The target is Mediator of RNA polymerase II transcription subunit 21 from Ustilaginomycotina.

Target sequence, possibly a single domain: MSVNPVLALVSHADTLATAFQDAYQRTIPAISSLEVLSPEDPRAESCMQVLREGLEAMEAQTTQMIDMLYQVDVYLAPSTVQNAAGFNPQEALSHVSELFHAELLAKREALADYTCEEISLSQFADQWRTLDSVQRGRQQEMDDLADLLARFG

Starting minibinder sequence: SNILFIPIILAIMVAEAADNLERAREKAEENGGDDDDEEEVEEAERELRAVLREVRSEYEALRRQQ

Modelled complex:
């Protein structure tokens, strides 16, 4: 038994997070096309379908990520790892998973608001073109790792 | 790859090595520091140093990707 099961599960969750970002990136051309099409162009509905399919893919990745992290909780339940270093891996993993869920919800809400004419196309595109929660989380986790390493000199 | 979970993986590796060292030290103290227990402490110390070296290298690589 040479591989820590927790590290394998978290590594798989990282793969799912990458797939989330890839799904998001594949929607960007649809946003750009939507901005230049006339309102009556039938291609506008094709763009909307790409966005809906992108949300479905992002939701699938988020769901699988959460399932993987539930299994991590089982392995870490009696863990002394979180006590010895002052690092709580369950809290860190839950927080990161919540960032992806928050991005999914934000984009789902933006699409609903645009579909219901609550926001303009320009506002919708601006809201869609960001992964702000993920970007802030990225910096926080890097900073937390730096702090941990500093404790050991 | 996505760097959000990678820093957590690296932190878990450091924390596990630190915990192993702490357990080895506690065992050595309970047993009065016999030679076998002190060897376990020394091995746990070497492992923690190796993990820290690897994690610092990976951290710097991730930082450069930003």
């Amino acid at each position: 038994m040479s591989v820590n099961p927790v590290l394998a599960l978290v590594s798989h969750a990282d793969t799912l997070a990458t797939a989330f970002q890839d799904a998001y990136q594949r929607t960007i051309p649809a946003i750009s096309s939507l901005e230049v099409l006339s309102p009556e162009d039938p291609r506008a509905e094709s763009c909307m379908q790409v966005l809906r399919e992108g949300l479905e893919a992002m939701e699938a990745q988020t769901t699988q990520m959460i399932d993987m992290l539930y299994q991590v909780d089982v392995y870490l339940a009696p863990s002394t790892v979180q006590n010895a270093a002052g690092f709580n891996p369950q809290e860190a993993l839950s927080h990161v998973s919540e960032l992806f869920h928050a991005e999914l919800l934000a984009k789902r809400e933006a699409l609903a608001d645009y579909t219901c004419e609550e926001i303009s196309l320009s506002q919708f595109a601006d809201q869609w073109r960001t992964l702000d929660s993920v970007q802030r989380g990225r910096q926080q986790e890097m900073d937390d790792l730096a702090d941990l390493l500093a404790r050991f000199g | 790859s996505n760097i959000l979970f990678i820093p957590i993986i690296l932190a878990i590796m450091v924390a596990e090595a630190a915990d192993n060292l702490e357990r080895a030290r506690e065992k050595a103290e309970e047993n009065g520091g016999d030679d076998d227990d002190e060897e376990e402490v020394e091995e746990a110390e070497r492992e923690l140093r190796a993990v820290l070296r690897e994690v610092r290298s990976e951290y710097e690589a991730l930082r450069r990707q930003q």

All structures and outcomes described here are computed predictions, and none has been measured experimentally.

Step 1 introduces p.Leu4Ile in the binder's N-terminal loop and scores above the starting design. Like leucine, isoleucine lies against target Val96, Phe100, Val134 and Arg138. It gives up Gly137 but gains a backbone hydrogen bond to target Asp14. The β-branched side chain may position the loop better while still covering this largely nonpolar patch. This variant becomes the parent.

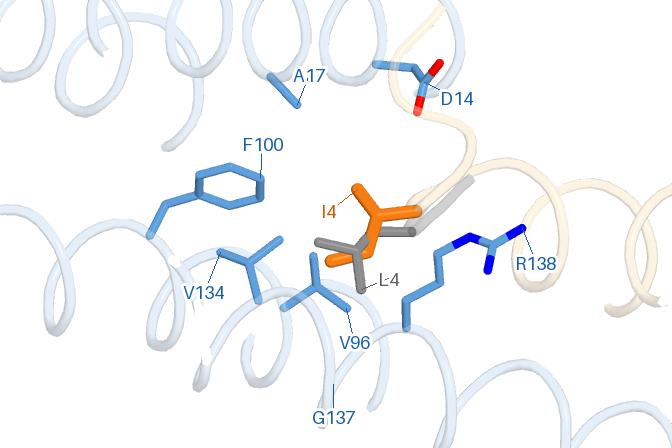
Binder p.Leu4Ile near target Asp14, Val96, Phe100, Val134 and Arg138, with the old side chain in gray, the new one in orange and target residues in blue. In every panel, a dashed line is a polar contact in that particular model; some don't hold up in repeat predictions, and the text doesn't count them.

Step 2, p.Asn2His/p.Ile4Met/p.Leu10Tyr, is expected to hurt. Binder His2 touches target Gln21 but lacks the backbone hydrogen bond that Asn2 makes to Thr18. Met4 keeps the isoleucine's partners and adds target Ala17, while Tyr10 meets target Leu145 just as leucine does. Binder Gln66 also loses its hydrogen bond to Gln139. The cost cannot be assigned to any one substitution, and the parent is kept.

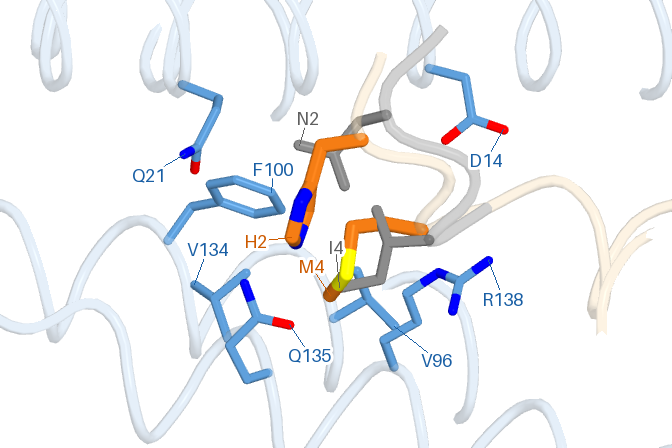
Binder p.Ile4Met and p.Asn2His, shown with target Asp14, Gln21, Val96, Phe100 and Arg138.

In step 3, p.Pro7Ala scores level with the parent. Alanine, near the start of the first binder helix, retains target Glu141 and loses Met142, which binder Ile3 now reaches. Binder Ile4 loses its bond to Asp14 and its contacts with Phe100 and Val134, so these appear dispensable in this setting. The substitution is not carried forward.

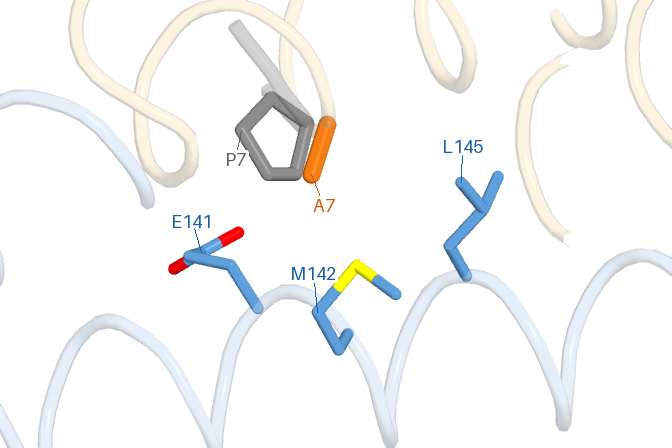
Binder p.Pro7Ala beside target Glu141, Met142 and Leu145.

The predicted effect of step 4, p.Ile8Glu/p.Ile12Val/p.Tyr59Phe, is negative. Binder Ile8 rests against target Ala92, Leu93, Val96 and Glu141. Glutamate gains a hydrogen bond to His95, but loses Leu93 and Val96 and brings a like charge close to Glu141. Val12 trades target Leu7 and Phe87 for Val10, Phe59 keeps the tyrosine's contacts, and the binder shifts on the target. An acid at a largely hydrophobic site is a plausible cause, although it is not tested alone. The parent stands.

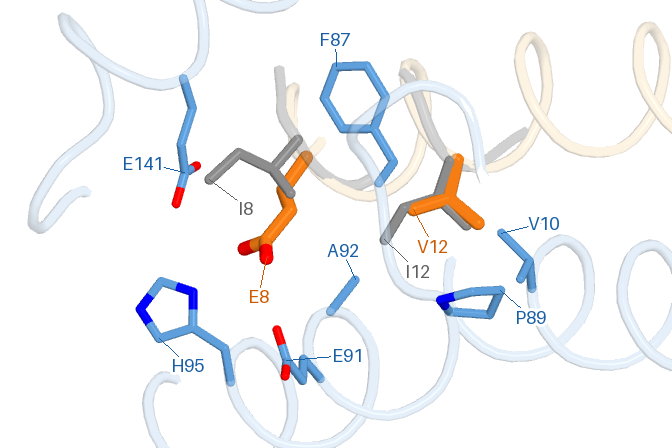
Binder p.Ile8Glu and p.Ile12Val with target Val10, Pro89, Ala92, His95 and Glu141, the old binder overlaid on the new pose.

Step 5, p.Ala11Leu, is computed to be strongly unfavorable and is discarded. Binder Ala11 touches only target Phe87, whereas leucine also reaches Asp144, Leu145 and Leu148. Elsewhere, binder Phe5 loses Met65 and Gln66 loses its bond to Gln139. The added contacts bring no benefit, perhaps because a branched, nonpolar group crowds the acidic Asp144 without offering it a polar partner.

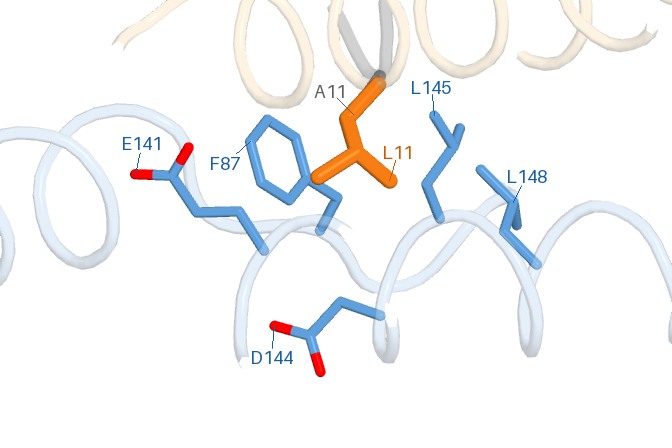
Binder p.Ala11Leu among target Phe87, Glu141, Asp144, Leu145 and Leu148.

With p.Phe5His, step 6 scores far below the parent. Binder Phe5, in the first helix, fills a pocket lined by target Val10, Ala13, Asp14, Ala17, Met65, Leu69, Leu93 and Val96, and its backbone bonds to Asp14. Histidine only grazes Asp14, and neighboring Ile4 loses Val96, Arg138 and its own backbone bond. The smaller, polar ring is probably a poor match for this mostly hydrophobic pocket, so Phe5 stays.

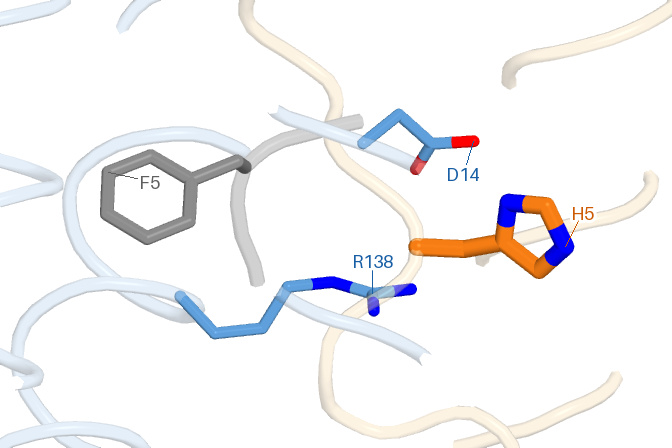
Binder p.Phe5His with target Asp14 and Arg138, the old binder overlaid on the new pose.

Step 7 combines p.Val14Thr/p.Ala15Asn/p.Arg56Asp and is expected to hurt considerably. Binder Thr14 keeps target Leu148 and Phe152 but places a hydroxyl beside these nonpolar residues. Asn15 gains hydrogen bonds to Asn83 and the Ala85 backbone in a target loop. In the second binder helix, Asp56 loses the arginine's hydrogen bond to the Leu149 backbone and most of its contact with that residue. The new loop bonds evidently do not offset the other changes, and the set is dropped.

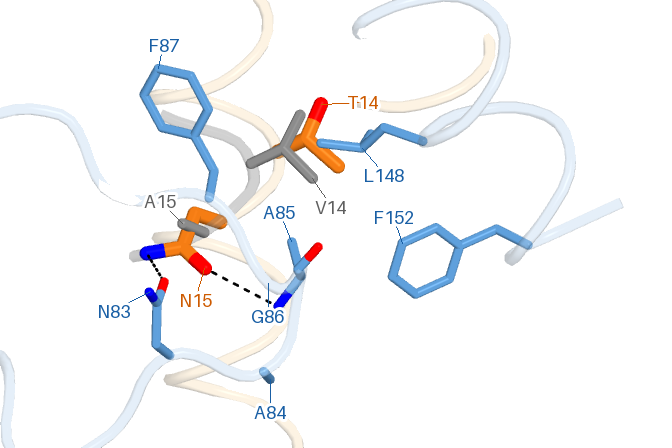
Binder p.Ala15Asn and p.Val14Thr near target Asn83, Ala85, Phe87, Leu148 and Phe152.

In step 8, p.Phe5Leu/p.Ile8Met/p.Leu62Thr scores below the parent. Binder Leu5 keeps the backbone bond to Asp14 but no longer reaches target Ala17, Met65, Leu69 or Leu93. Met8 exchanges Val96 and Glu141 for Val10 and Phe87, and Thr62 still touches Met142. Looser packing around binder positions 5 and 8 may contribute, but the effects cannot be separated. None of these substitutions is retained.

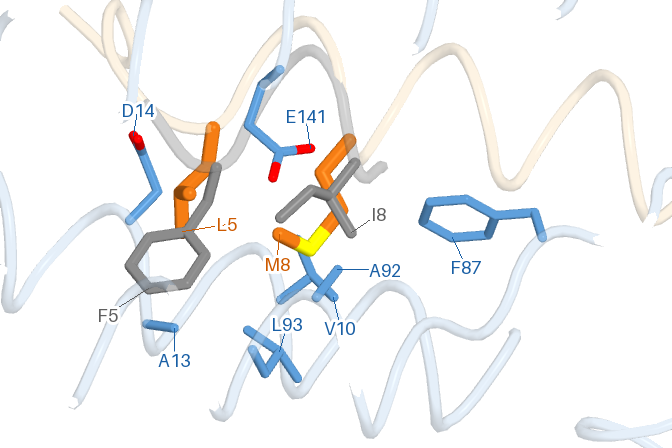
Binder p.Phe5Leu and p.Ile8Met with target Val10, Ala13, Asp14, Phe87, Ala92 and Leu93.

Step 9 makes the single substitution p.Tyr59Lys, and the predicted effect is negative. From the second binder helix, Tyr59 spans target Met142, Leu145, Ala146 and Leu149, while lysine holds only Leu145 and Ala146. The backbone bonds from binder Ile4 and Phe5 to Asp14 also disappear. A broad ring likely covers this hydrophobic face better than a slender, charged chain, and the parent keeps its tyrosine.

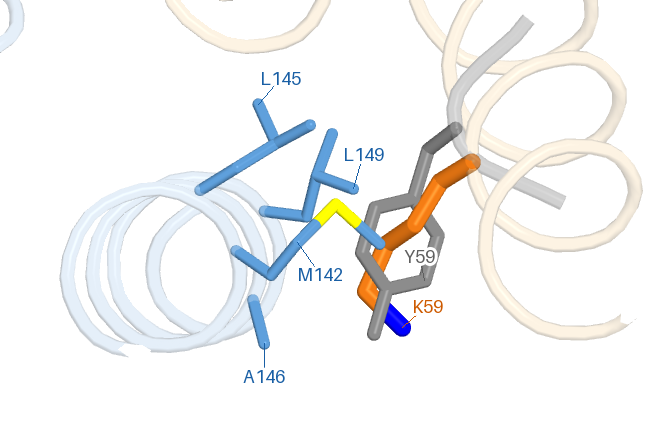
Binder p.Tyr59Lys against target Met142, Leu145, Ala146 and Leu149.

Step 10, p.Phe5Trp/p.Ala18Arg/p.Arg56His, is computed to be highly unfavorable. Binder Trp5 reaches target Met68 and Ser97 but loses Val10, Ala17, Leu69 and the backbone bond to Asp14, suggesting that the larger ring sits differently in the pocket. Arg18 still touches Phe152, although binder Val14 no longer does. His56 stays against Leu149 without the hydrogen bond. Any of these changes could contribute, and the parent is unchanged.

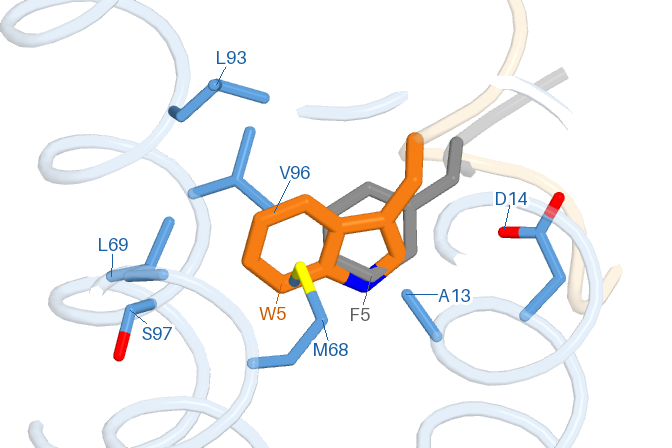
Binder p.Phe5Trp among target Ala13, Asp14, Met68, Leu93, Val96 and Ser97.

For step 11, p.Glu22Asn/p.Leu62His/p.Arg63Ile is expected to hurt. Binder positions 22 and 63 have only marginal contact with target Ala84 and Met142, respectively, before and after substitution. The clearer change is at position 62, where histidine loses the leucine's firm contact with Met142, while nearby Gln66 lets go of Arg138 and Gln139. The end of the second helix may therefore be less well seated. The variant is set aside.

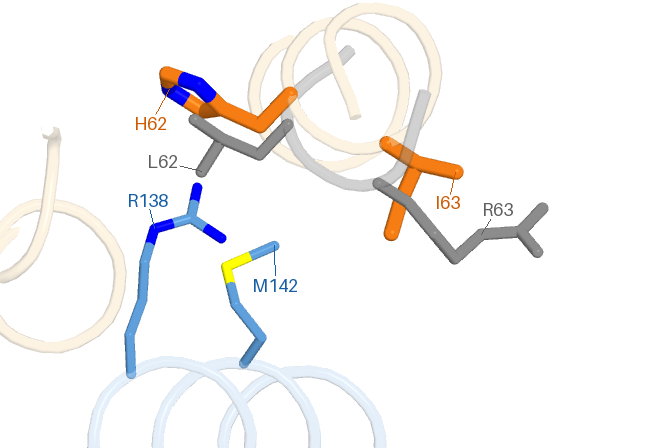
Binder p.Leu62His and p.Arg63Ile beside target Arg138 and Met142.

The predicted effect of step 12, p.Asn2Gln, is neutral. The longer amide touches target Gln21, and the backbone hydrogen bond to Thr18 is lost. This position in the binder loop seems to tolerate the exchange, but the parent retains Asn2.

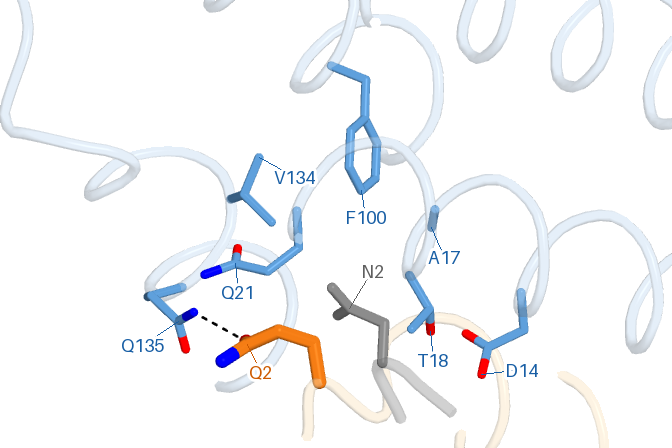
Binder p.Asn2Gln near target Ala17, Thr18 and Gln21.

Step 13, p.Ile3Pro/p.Phe5Leu/p.Ile9Ala, scores about the same as the parent. Binder Leu5 again fills less of the pocket, and Ala9 largely withdraws from target Leu7, Val10 and Ser11. However, Pro3 gains a backbone hydrogen bond to Arg138, binder Asn2 also reaches Arg138, and Ile4 picks up Ala17 and Gln21. These loop contacts may compensate for the smaller side chains. Leucine can thus be tolerated at position 5 in some contexts, though the set is not adopted.

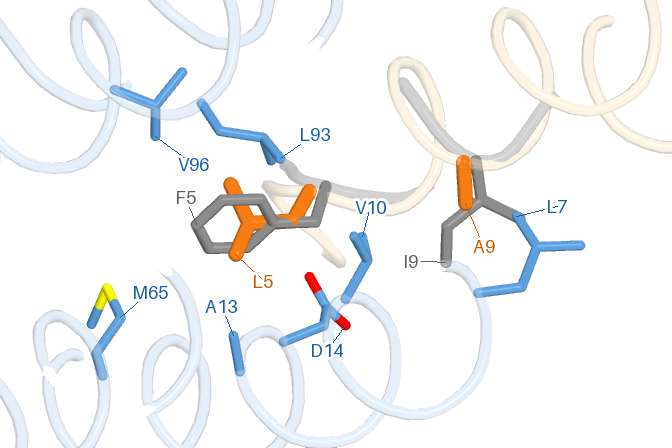
Binder p.Phe5Leu and p.Ile9Ala with target Leu7, Val10, Ala13, Asp14 and Val96.

Step 14, p.Ile3Arg/p.Ile12Val/p.Leu52Met, is computed to be unfavorable. Binder Arg3 forms a salt bridge with target Asp14, but the backbone bonds from Ile4 and Phe5 to that residue vanish. Val12 trades target Pro89 for Val6, and Met52 adds Leu149 to its contact with Phe152. Arginine may compete with the binder backbone for Asp14, although its effect is not isolated. The parent remains in place.

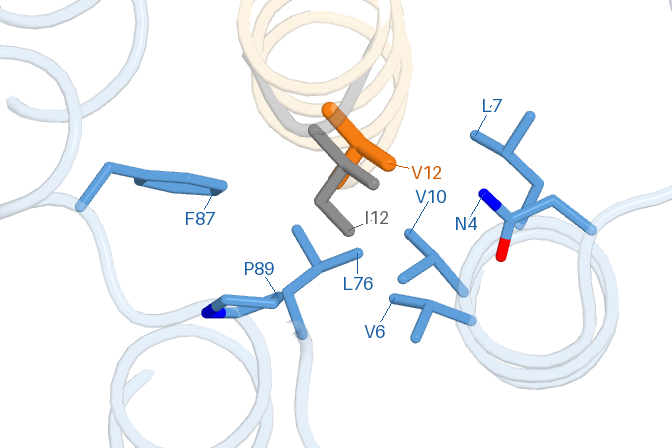
Binder p.Ile12Val near target Val6, Leu7, Phe87 and Pro89.

In step 15, p.Ile9Met/p.Ala11Arg/p.Val14Ile is expected to help. Binder Met9 keeps target Leu7, Val10 and Ser11, and Ile14 keeps Leu148 and Phe152. Arg11 reaches the same residues as the leucine of step 5, but also forms salt bridges with target Glu141 and Asp144. Its flexible stem can lie along nonpolar residues while its charged tip pairs with the acids, a plausible source of the gain, though no variant tests it alone. Binder Phe5 adds Met68, and Arg56 loses its hydrogen bond to Leu149. This variant becomes the parent.

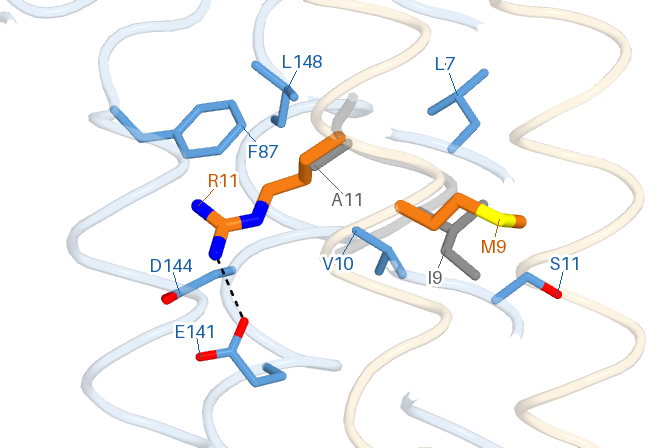
Binder p.Ala11Arg and p.Ile9Met with target Leu7, Val10, Ser11, Phe87, Glu141 and Asp144.

Step 16, p.Pro7Leu, scores on a par with the new parent and is not kept. Leucine retains target Glu141 and Met142 but loses Leu145, and binder Ile4 loses Phe100 and its bond to Asp14. Small gains elsewhere, including binder Ala18 against Phe152, may balance these losses.

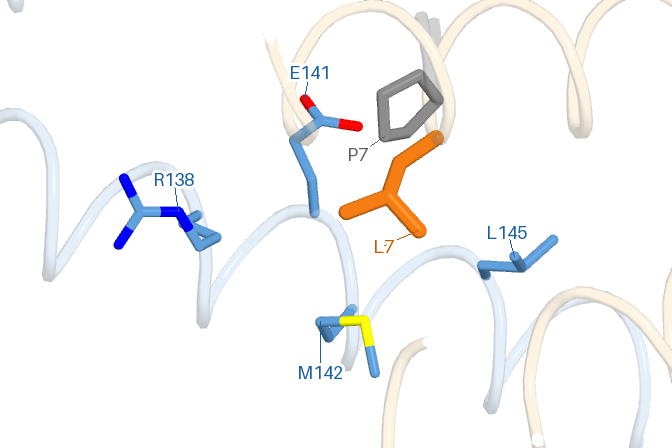
Binder p.Pro7Leu beside target Arg138, Glu141, Met142 and Leu145.

The best design overall comes from step 15 and carries p.Leu4Ile/p.Ile9Met/p.Ala11Arg/p.Val14Ile. It scores above the starting design, and its interface is predicted with confidence.

Final minibinder sequence: SNIIFIPIMLRIMIAEAADNLERAREKAEENGGDDDDEEEVEEAERELRAVLREVRSEYEALRRQQ

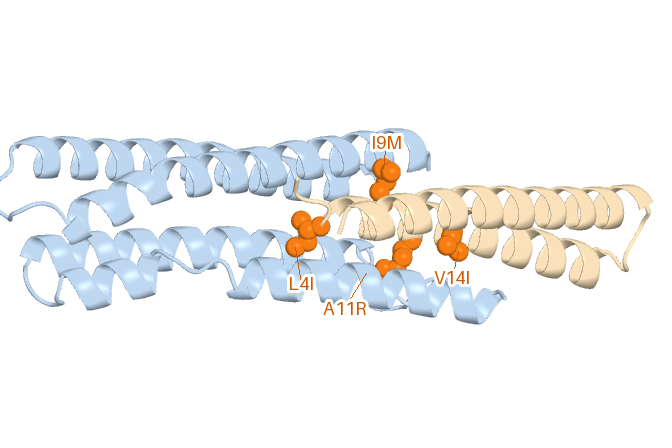
The whole final complex, with the target in pale blue, the binder in pale orange and side chains that differ from the start as orange spheres.

For this target, the predictions favor a mainly hydrophobic interface carried by the binder's N-terminal loop and both helices. Isoleucine is preferred over leucine at binder position 4, and phenylalanine is the best-supported residue at position 5, with both backbones bonded to target Asp14. Nonpolar side chains at binder positions 8, 9, 12 and 14 cover the target's N-terminal helix and the surfaces around Phe87, Leu93 and Phe152. In the second helix, Tyr59 and Leu62 cover the face around target Met142. Binder position 11 appears to suit a long, positively charged side chain that reaches Glu141 and Asp144, while positions 2 and 7 tolerate some variation.

The clearest substitutions to avoid are histidine at binder position 5, leucine at 11 and lysine at 59. Combined changes also caution against tryptophan at 5, an acid at 8 or 56, and polar residues at 14 or 62. Added contacts or an extra salt bridge do not by themselves improve predicted binding, and seem most useful when they suit the local chemistry and leave the existing packing intact.